Target, the Vibrio nitrogen fixation protein NifZ (possibly a single domain of it): MEHIVKLSKAFLIENIPDGRFRSFDGNVPEVGDVIALDQGFTFDDGKPGCLVYALGLNGQYRYEALVYETEIGDELGVK

Starting binder, a 126-residue nanobody: QVQLQESGGGLVQAGGSLRLSCAASGNISNVISVGWYRQAPGKERELVASIVGRFRTDYADSVKGRFTISRDNAKNTVYLQMNSLKPEDTAVYYCAASKTASPDSFEFYERNVNYWGQGTQVTVSS

Here is the predicted structure of the unmutated complex.
Amino acid sequence: MEHIVKLSKAFLIENIPDGRFRSFDGNVPEVGDVIALDQGFTFDDGKPGCLVYALGLNGQYRYEALVYETEIGDELGVK
Amino acid sequence: QVQLQESGGGLVQAGGSLRLSCAASGNISNVISVGWYRQAPGKERELVASIVGRFRTDYADSVKGRFTISRDNAKNTVYLQMNSLKPEDTAVYYCAASKTASPDSFEFYERNVNYWGQGTQVTVSS
Repeated sequence: MEHIVKLSKAFLIENIPDGRFRSFDGNVPEVGDVIALDQGFTFDDGKPGCLVYALGLNGQYRYEALVYETEIGDELGVK
Repeated sequence: QVQLQESGGGLVQAGGSLRLSCAASGNISNVISVGWYRQAPGKERELVASIVGRFRTDYADSVKGRFTISRDNAKNTVYLQMNSLKPEDTAVYYCAASKTASPDSFEFYERNVNYWGQGTQVTVSS
């Protein structure tokens, strides 16, 4: 059971290019956004990545993104 | 290792519906995307539907509006709901899973597939 993974939070510290996020209602990733960490994976260049999402104040999804671990803040209680 | 088990295939009349399931087990924590492929006799295998992350879905033009891919993370299962089936949909359907993603796009690529299911036959009679 990996329930604890869904409680992890981080910040974006780099811009995320258009090809690596899905926007809801025009929301786009911005440096400084608080994001939830969902799961890890590996980019096909061999570097570690994470699936992340941002939530609005009402719990609605703002976006979902694939980010390099180097693009998120060191935190933040993650890992 | 990841094991993929397809189910839900069978024989159905044109206009009918089927729901395929792809249950994943094993070391699945890093599976980032799942796709459904199909291969009819004498034809190349084609991507029918994919889901990357939780919400990014894509479909082949031939199935848009008729097929829906969805993911149930609690059951580690991906579904393909197939409605308004046509004889042209007759094929072996394969589940494919990937632990890698492209840095260039939020899309599913066959070159990134790490695991394949054994396939399930869908036959649509006229």

Numbering is sequential along each chain, with no antibody scheme applied. The site comprised target strand residues F21, R22, D38–F43, L51, E64–L66 and Y68, and loop residues G19, R20, F24, D44 and Y61. All structures and binding effects described here were computed rather than measured. Each trial modified the best design so far, called the template, and was compared with it.

## Trial 1: P103→S/S105→T

Given P103→S/S105→T in CDR3, predicted binding rose. Proline had contacted target F43 and Y68 and made a backbone hydrogen bond to R20. Serine instead bonded to target D44 through both backbone and side chain, while position 105 still only grazed target G19. The D44 bonds plausibly drove the gain, although neither substitution was tested alone. Both entered the template.

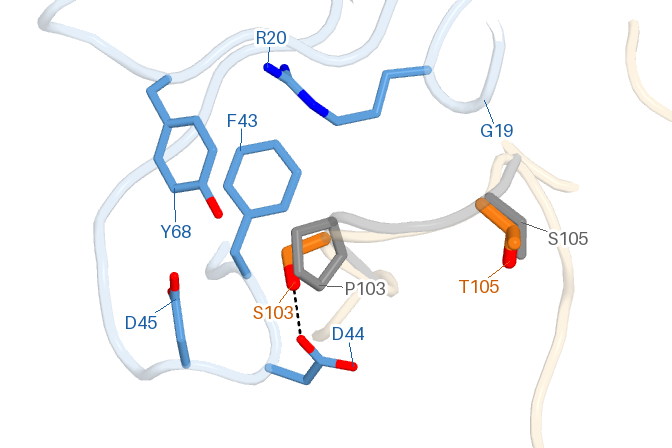
P103→S/S105→T near target G19, R20, F43, D44 and Y68, with old side chains gray, new ones orange and target residues blue. Throughout, dashed lines are the polar contacts of just the one model drawn; some don't hold up in repeat predictions, and the text doesn't count them.

## Trial 2: I32→Q

With I32→Q in CDR1, binding would probably be severely compromised. Isoleucine had rested against target Q39, F41, L51 and L66, a largely hydrophobic patch likely to suit a polar amide poorly. The variant could not be placed reliably on the target and was discarded.

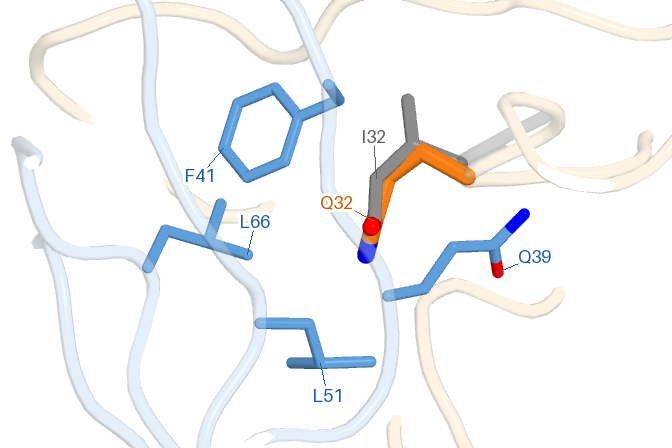
I32→Q beside target Q39, F41, L51 and L66.

## Trial 3: T100→I

After T100→I in CDR3, predicted affinity was higher. Both side chains lay against target D44, and a salt bridge from binder R111 to D44 disappeared, so the contacts did not explain the gain. Isoleucine was carried forward.

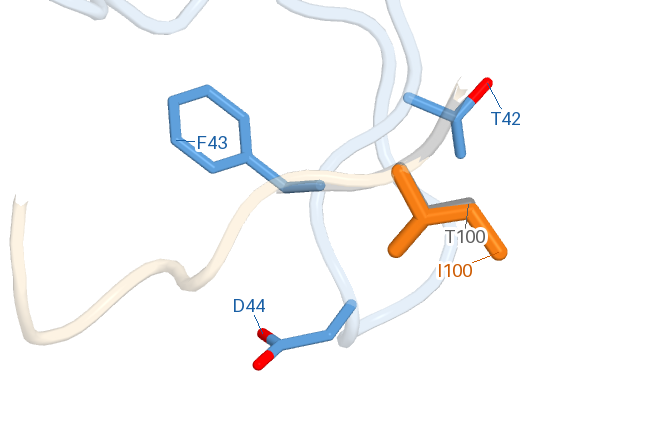
T100→I beside target T42, F43 and D44.

## Trial 4: R111→S

The computed result of R111→S in CDR3 was essentially unchanged binding. Arginine by now only brushed target D44, and serine made no lasting contact, suggesting that this position contributed little. The template kept arginine.

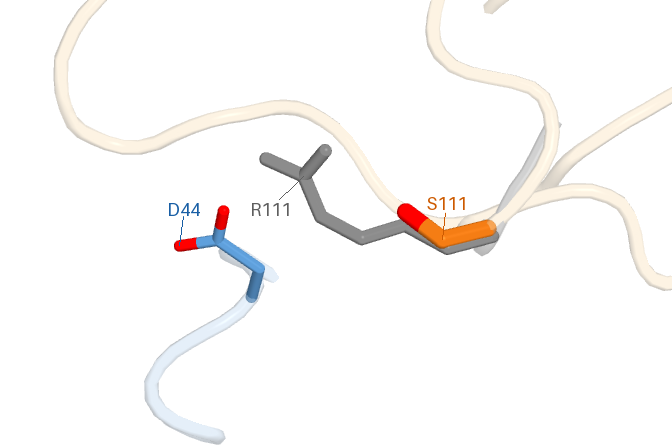
R111→S near target D44.

## Trial 5: S102→T/F106→W

Under S102→T/F106→W in CDR3, the modelled interaction was strongly disfavoured. Phenylalanine had lain against target R20–R22 and E64–L66, its backbone bonded to that of G19. Tryptophan kept most of these neighbours but lost R22 and bonded to G19 differently. Threonine pressed on target D44, where serine had made light contact, and the side-chain bond from binder S103 to D44 vanished. Either enlargement might have crowded the loop, and neither was kept.

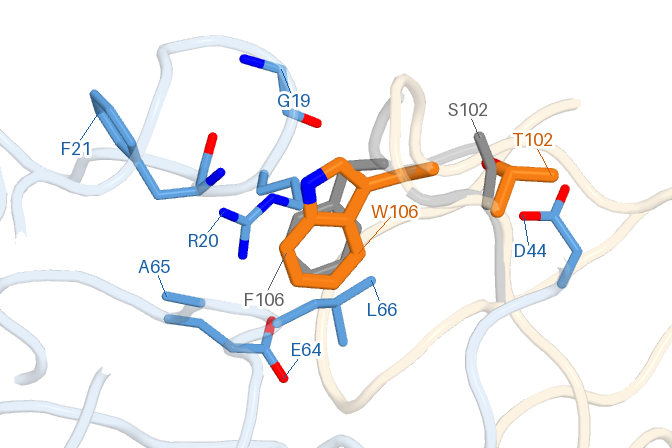
S102→T/F106→W among target G19–F21, D44 and E64–L66.

## Trial 6: I32→Q/F106→S

In the event of I32→Q/F106→S, affinity was expected to decrease sharply. Two large hydrophobic contacts, centred near target F41 and F21 respectively, were given up, and no dependable binding orientation emerged. Because I32→Q alone had done likewise, the effect of serine could not be judged. The template stood.

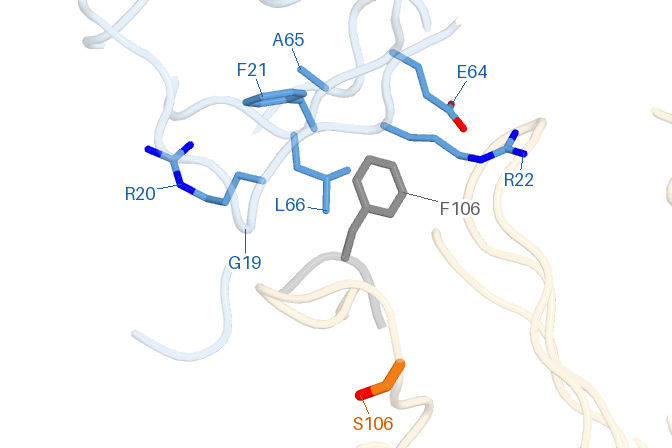
F106→S laid onto the earlier design's pose, with target G19–R22 and E64–L66.

## Trial 7: V31→I/N112→Y

Given V31→I/N112→Y, computed binding rose. Position 31 in CDR1 kept its backbone hydrogen bond to target Q39. In CDR3, asparagine had scarcely reached target D44, whereas the longer tyrosine leaned on it and formed a hydrogen bond. Tyrosine was thus the likelier contributor, though it was not isolated. Both substitutions joined the template.

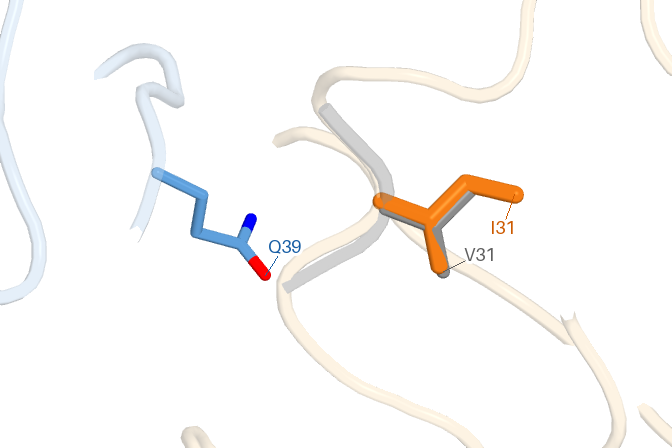
V31→I beside target Q39.

## Trial 8: R54→T/Y112→R

With R54→T/Y112→R, binding would probably be greatly impaired. In CDR2, R54 had formed a salt bridge with target D38. The short, neutral threonine lost it and engaged target Y53, retaining the backbone bond to E64. Binder N30 and R71 also lost contact with target F41 and Q39, respectively. A new salt bridge from binder R112 to target D44 apparently did not compensate, and the pair was rejected.

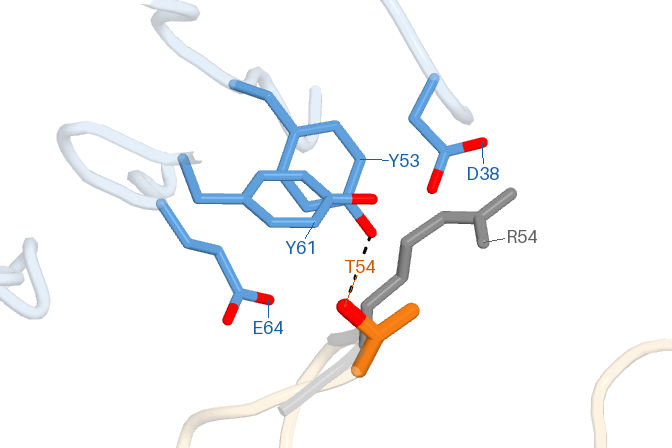
R54→T with target D38, Y53, Y61 and E64.

## Trial 9: R54→S/Y112→F

After R54→S/Y112→F, predicted affinity was lower. Serine likewise traded the salt bridge with target D38 for a hydrogen bond to target Y53. Phenylalanine still lay against target D44 but, lacking a hydroxyl, lost the hydrogen bond. Either loss could have mattered, and the template was unchanged.

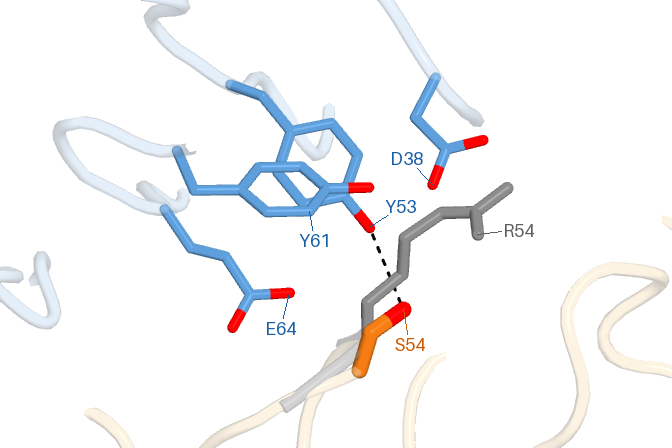
R54→S with target D38, Y53, Y61 and E64.

## Trial 10: S29→D/Y112→R

For S29→D/Y112→R, the prediction was poorer binding. Position 29 in CDR1 remained at the fringe of target Q39 and G40. Arginine bonded to the backbone of target D44 without forming a salt bridge, and binder S103 lost its backbone bond to target R20. Arginine may have been an imperfect replacement for tyrosine, but a cost from the added aspartate could not be excluded. Neither was retained.

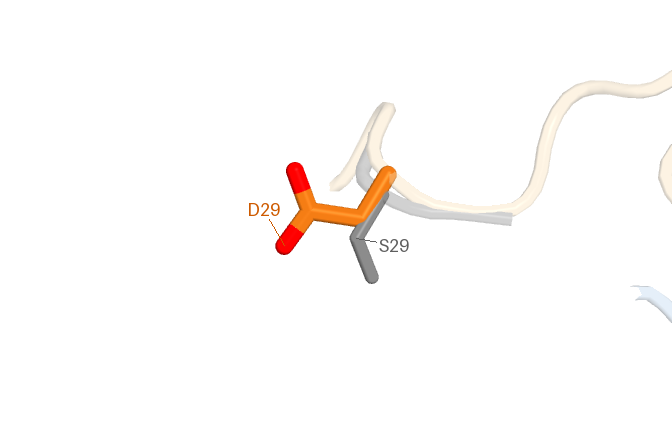
S29→D, with no target residue close enough to be drawn.

## Trial 11: I32→T

Under I32→T, the computed interaction was heavily disfavoured. Threonine kept target F41 but lost Q39, L51 and L66. Like isoleucine it is β-branched, but it is smaller and more polar. Together with the glutamine result, this suggested that the patch needed hydrophobic bulk. Isoleucine stayed.

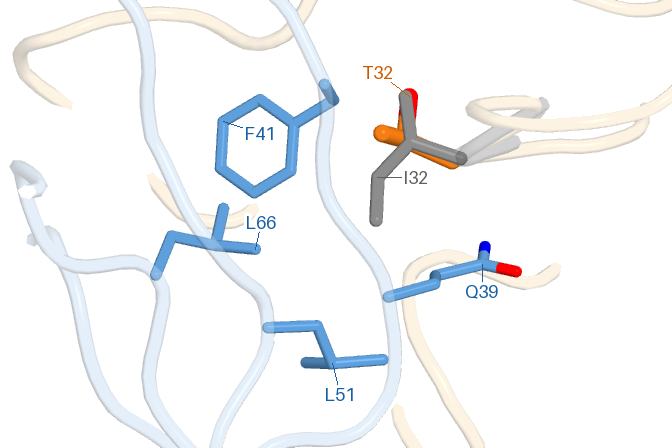
I32→T beside target Q39, F41, L51 and L66.

## Trial 12: F106→R

In the event of F106→R, affinity was predicted to decrease. Arginine merely skimmed target G19, giving up the backbone bond there and the contacts with R20, F21 and E64–L66. This single substitution supported a role for the phenyl ring, whose flat, nonpolar face a flexible, charged chain would reproduce poorly. The template kept phenylalanine.

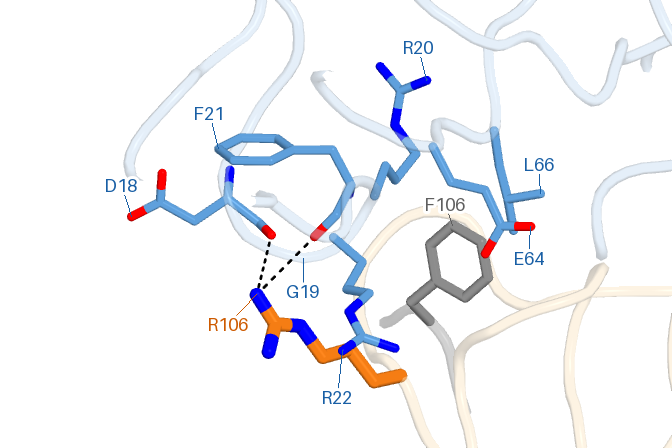
F106→R near target D18–R22, E64 and L66.

## Trial 13: S102→T/Y112→K

Given S102→T/Y112→K, modelled binding dropped steeply. Threonine, like serine, only grazed target F43, D44 and L66. Lysine, despite its complementary charge, failed to hold target D44, forfeiting tyrosine's packing and hydrogen bond. That was the clearer loss, although threonine had also featured in the steep decline of trial 5. Both were discarded.

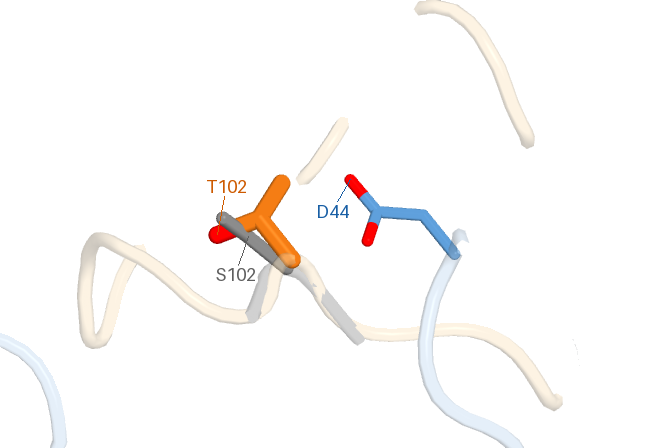
S102→T beside target D44.

## Trial 14: S102→W/D104→E

With S102→W/D104→E in CDR3, binding would probably be much weaker. Tryptophan packed against target D44, while position 104 stayed marginal to target G19. Binder R54 lost its packing on target D38, hinting that the bulky ring had shifted the binder, though the contacts gave no firm explanation. The template was retained.

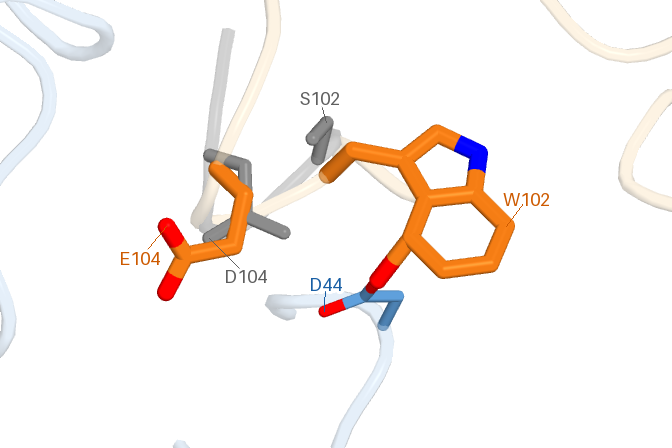
S102→W/D104→E near target D44.

## Trial 15: S103→W/F106→D

After S103→W/F106→D, predicted affinity was far lower. Tryptophan rested on target R20 but lost serine's hydrogen bonds to R20 and D44 and its contact with F43. Aspartate, short and charged like nearby target E64, kept none of phenylalanine's contacts. Two CDR3 attachments were thus disrupted together, and neither substitution was kept.

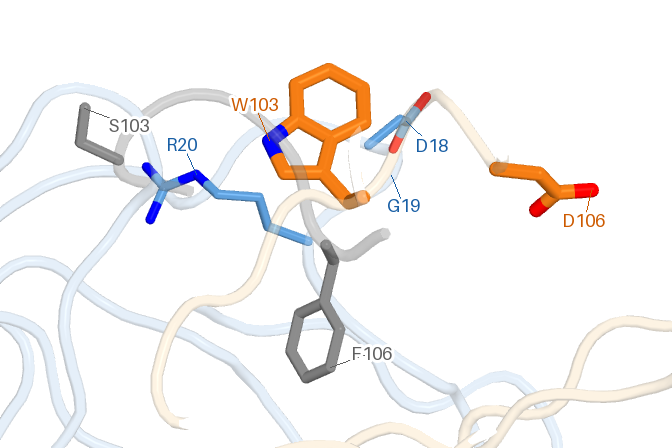
S103→W/F106→D near target D18, G19 and R20, with the old binder laid onto the new pose.

## Trial 16: G53→A/S102→Y

For G53→A/S102→Y, the computed outcome was much poorer binding. Alanine in CDR2 packed on target L51, which glycine had hardly reached, and tyrosine packed on target D44. Meanwhile binder N30, R54 and R56 lost packing on target F41, D38 and R22, respectively. Added bulk at either position may have displaced these contacts. The pair was rejected.

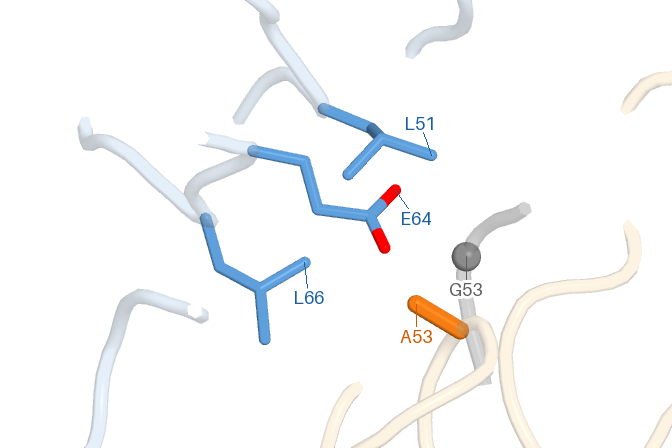
G53→A beside target L51, E64 and L66.

## Trial 17: V52→I/D104→G

Under V52→I/D104→G, the predicted interaction was disfavoured. Position 52 in CDR2 stayed peripheral to target E64, now also brushing L66, and position 104 stayed peripheral to target G19. Binder R54, R56 and F106 lost packing on target D38, R22 and A65, respectively. Glycine may have loosened CDR3, or isoleucine nudged CDR2, but the direct contacts did not settle this. Neither was adopted.

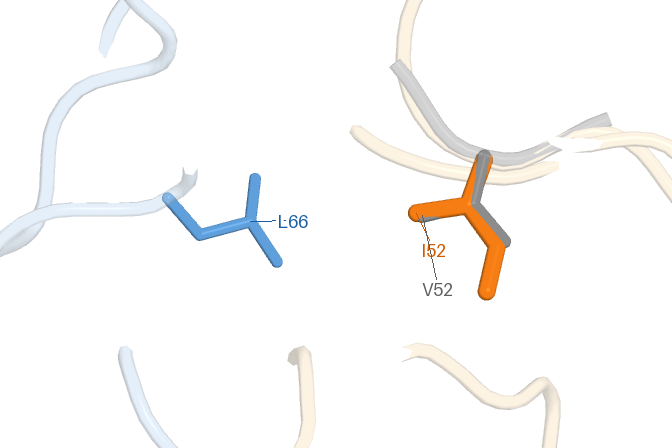
V52→I near target L66.

## The final design

The best design was that of trial 7. It carried V31→I/T100→I/P103→S/S105→T/N112→Y, had a confidently modelled interface, and was predicted to bind far better than the starting nanobody.

Final sequence: QVQLQESGGGLVQAGGSLRLSCAASGNISNIISVGWYRQAPGKERELVASIVGRFRTDYADSVKGRFTISRDNAKNTVYLQMNSLKPEDTAVYYCAASKIASSDTFEFYERYVNYWGQGTQVTVSS

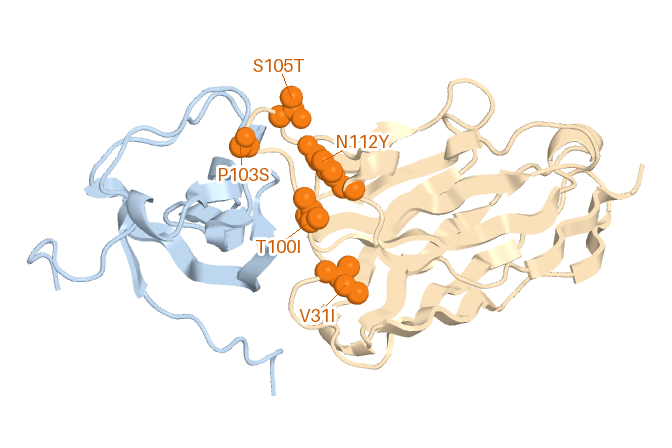
The final complex, with the target pale blue, the binder pale orange and side chains differing from the start as orange spheres.

## What the target wants from a binder

The predictions favoured two hydrophobic anchors, each supported by single substitutions: binder I32 against target Q39, F41, L51 and L66, and binder F106 against target R20, F21 and E64–L66. Around target D44 they favoured neutral residues, with isoleucine at binder position 100 and, on evidence from paired substitutions, hydrogen-bonding serine at 103 and tyrosine at 112. Paired substitutions also pointed to keeping binder R54 opposite target D38. Binder F55, against target F24, Y61 and E64, and the backbone bonds from binder K99 and A101 to target T42 supported the modelled interface but were never varied.

The predictions argued against polar replacements at 32 and arginine at 106. Less certainly, because other substitutions accompanied them, they argued against tryptophan or aspartate at 106, anything larger than serine at 102, and replacing tyrosine at 112 with a positive charge simply because target D44 is acidic.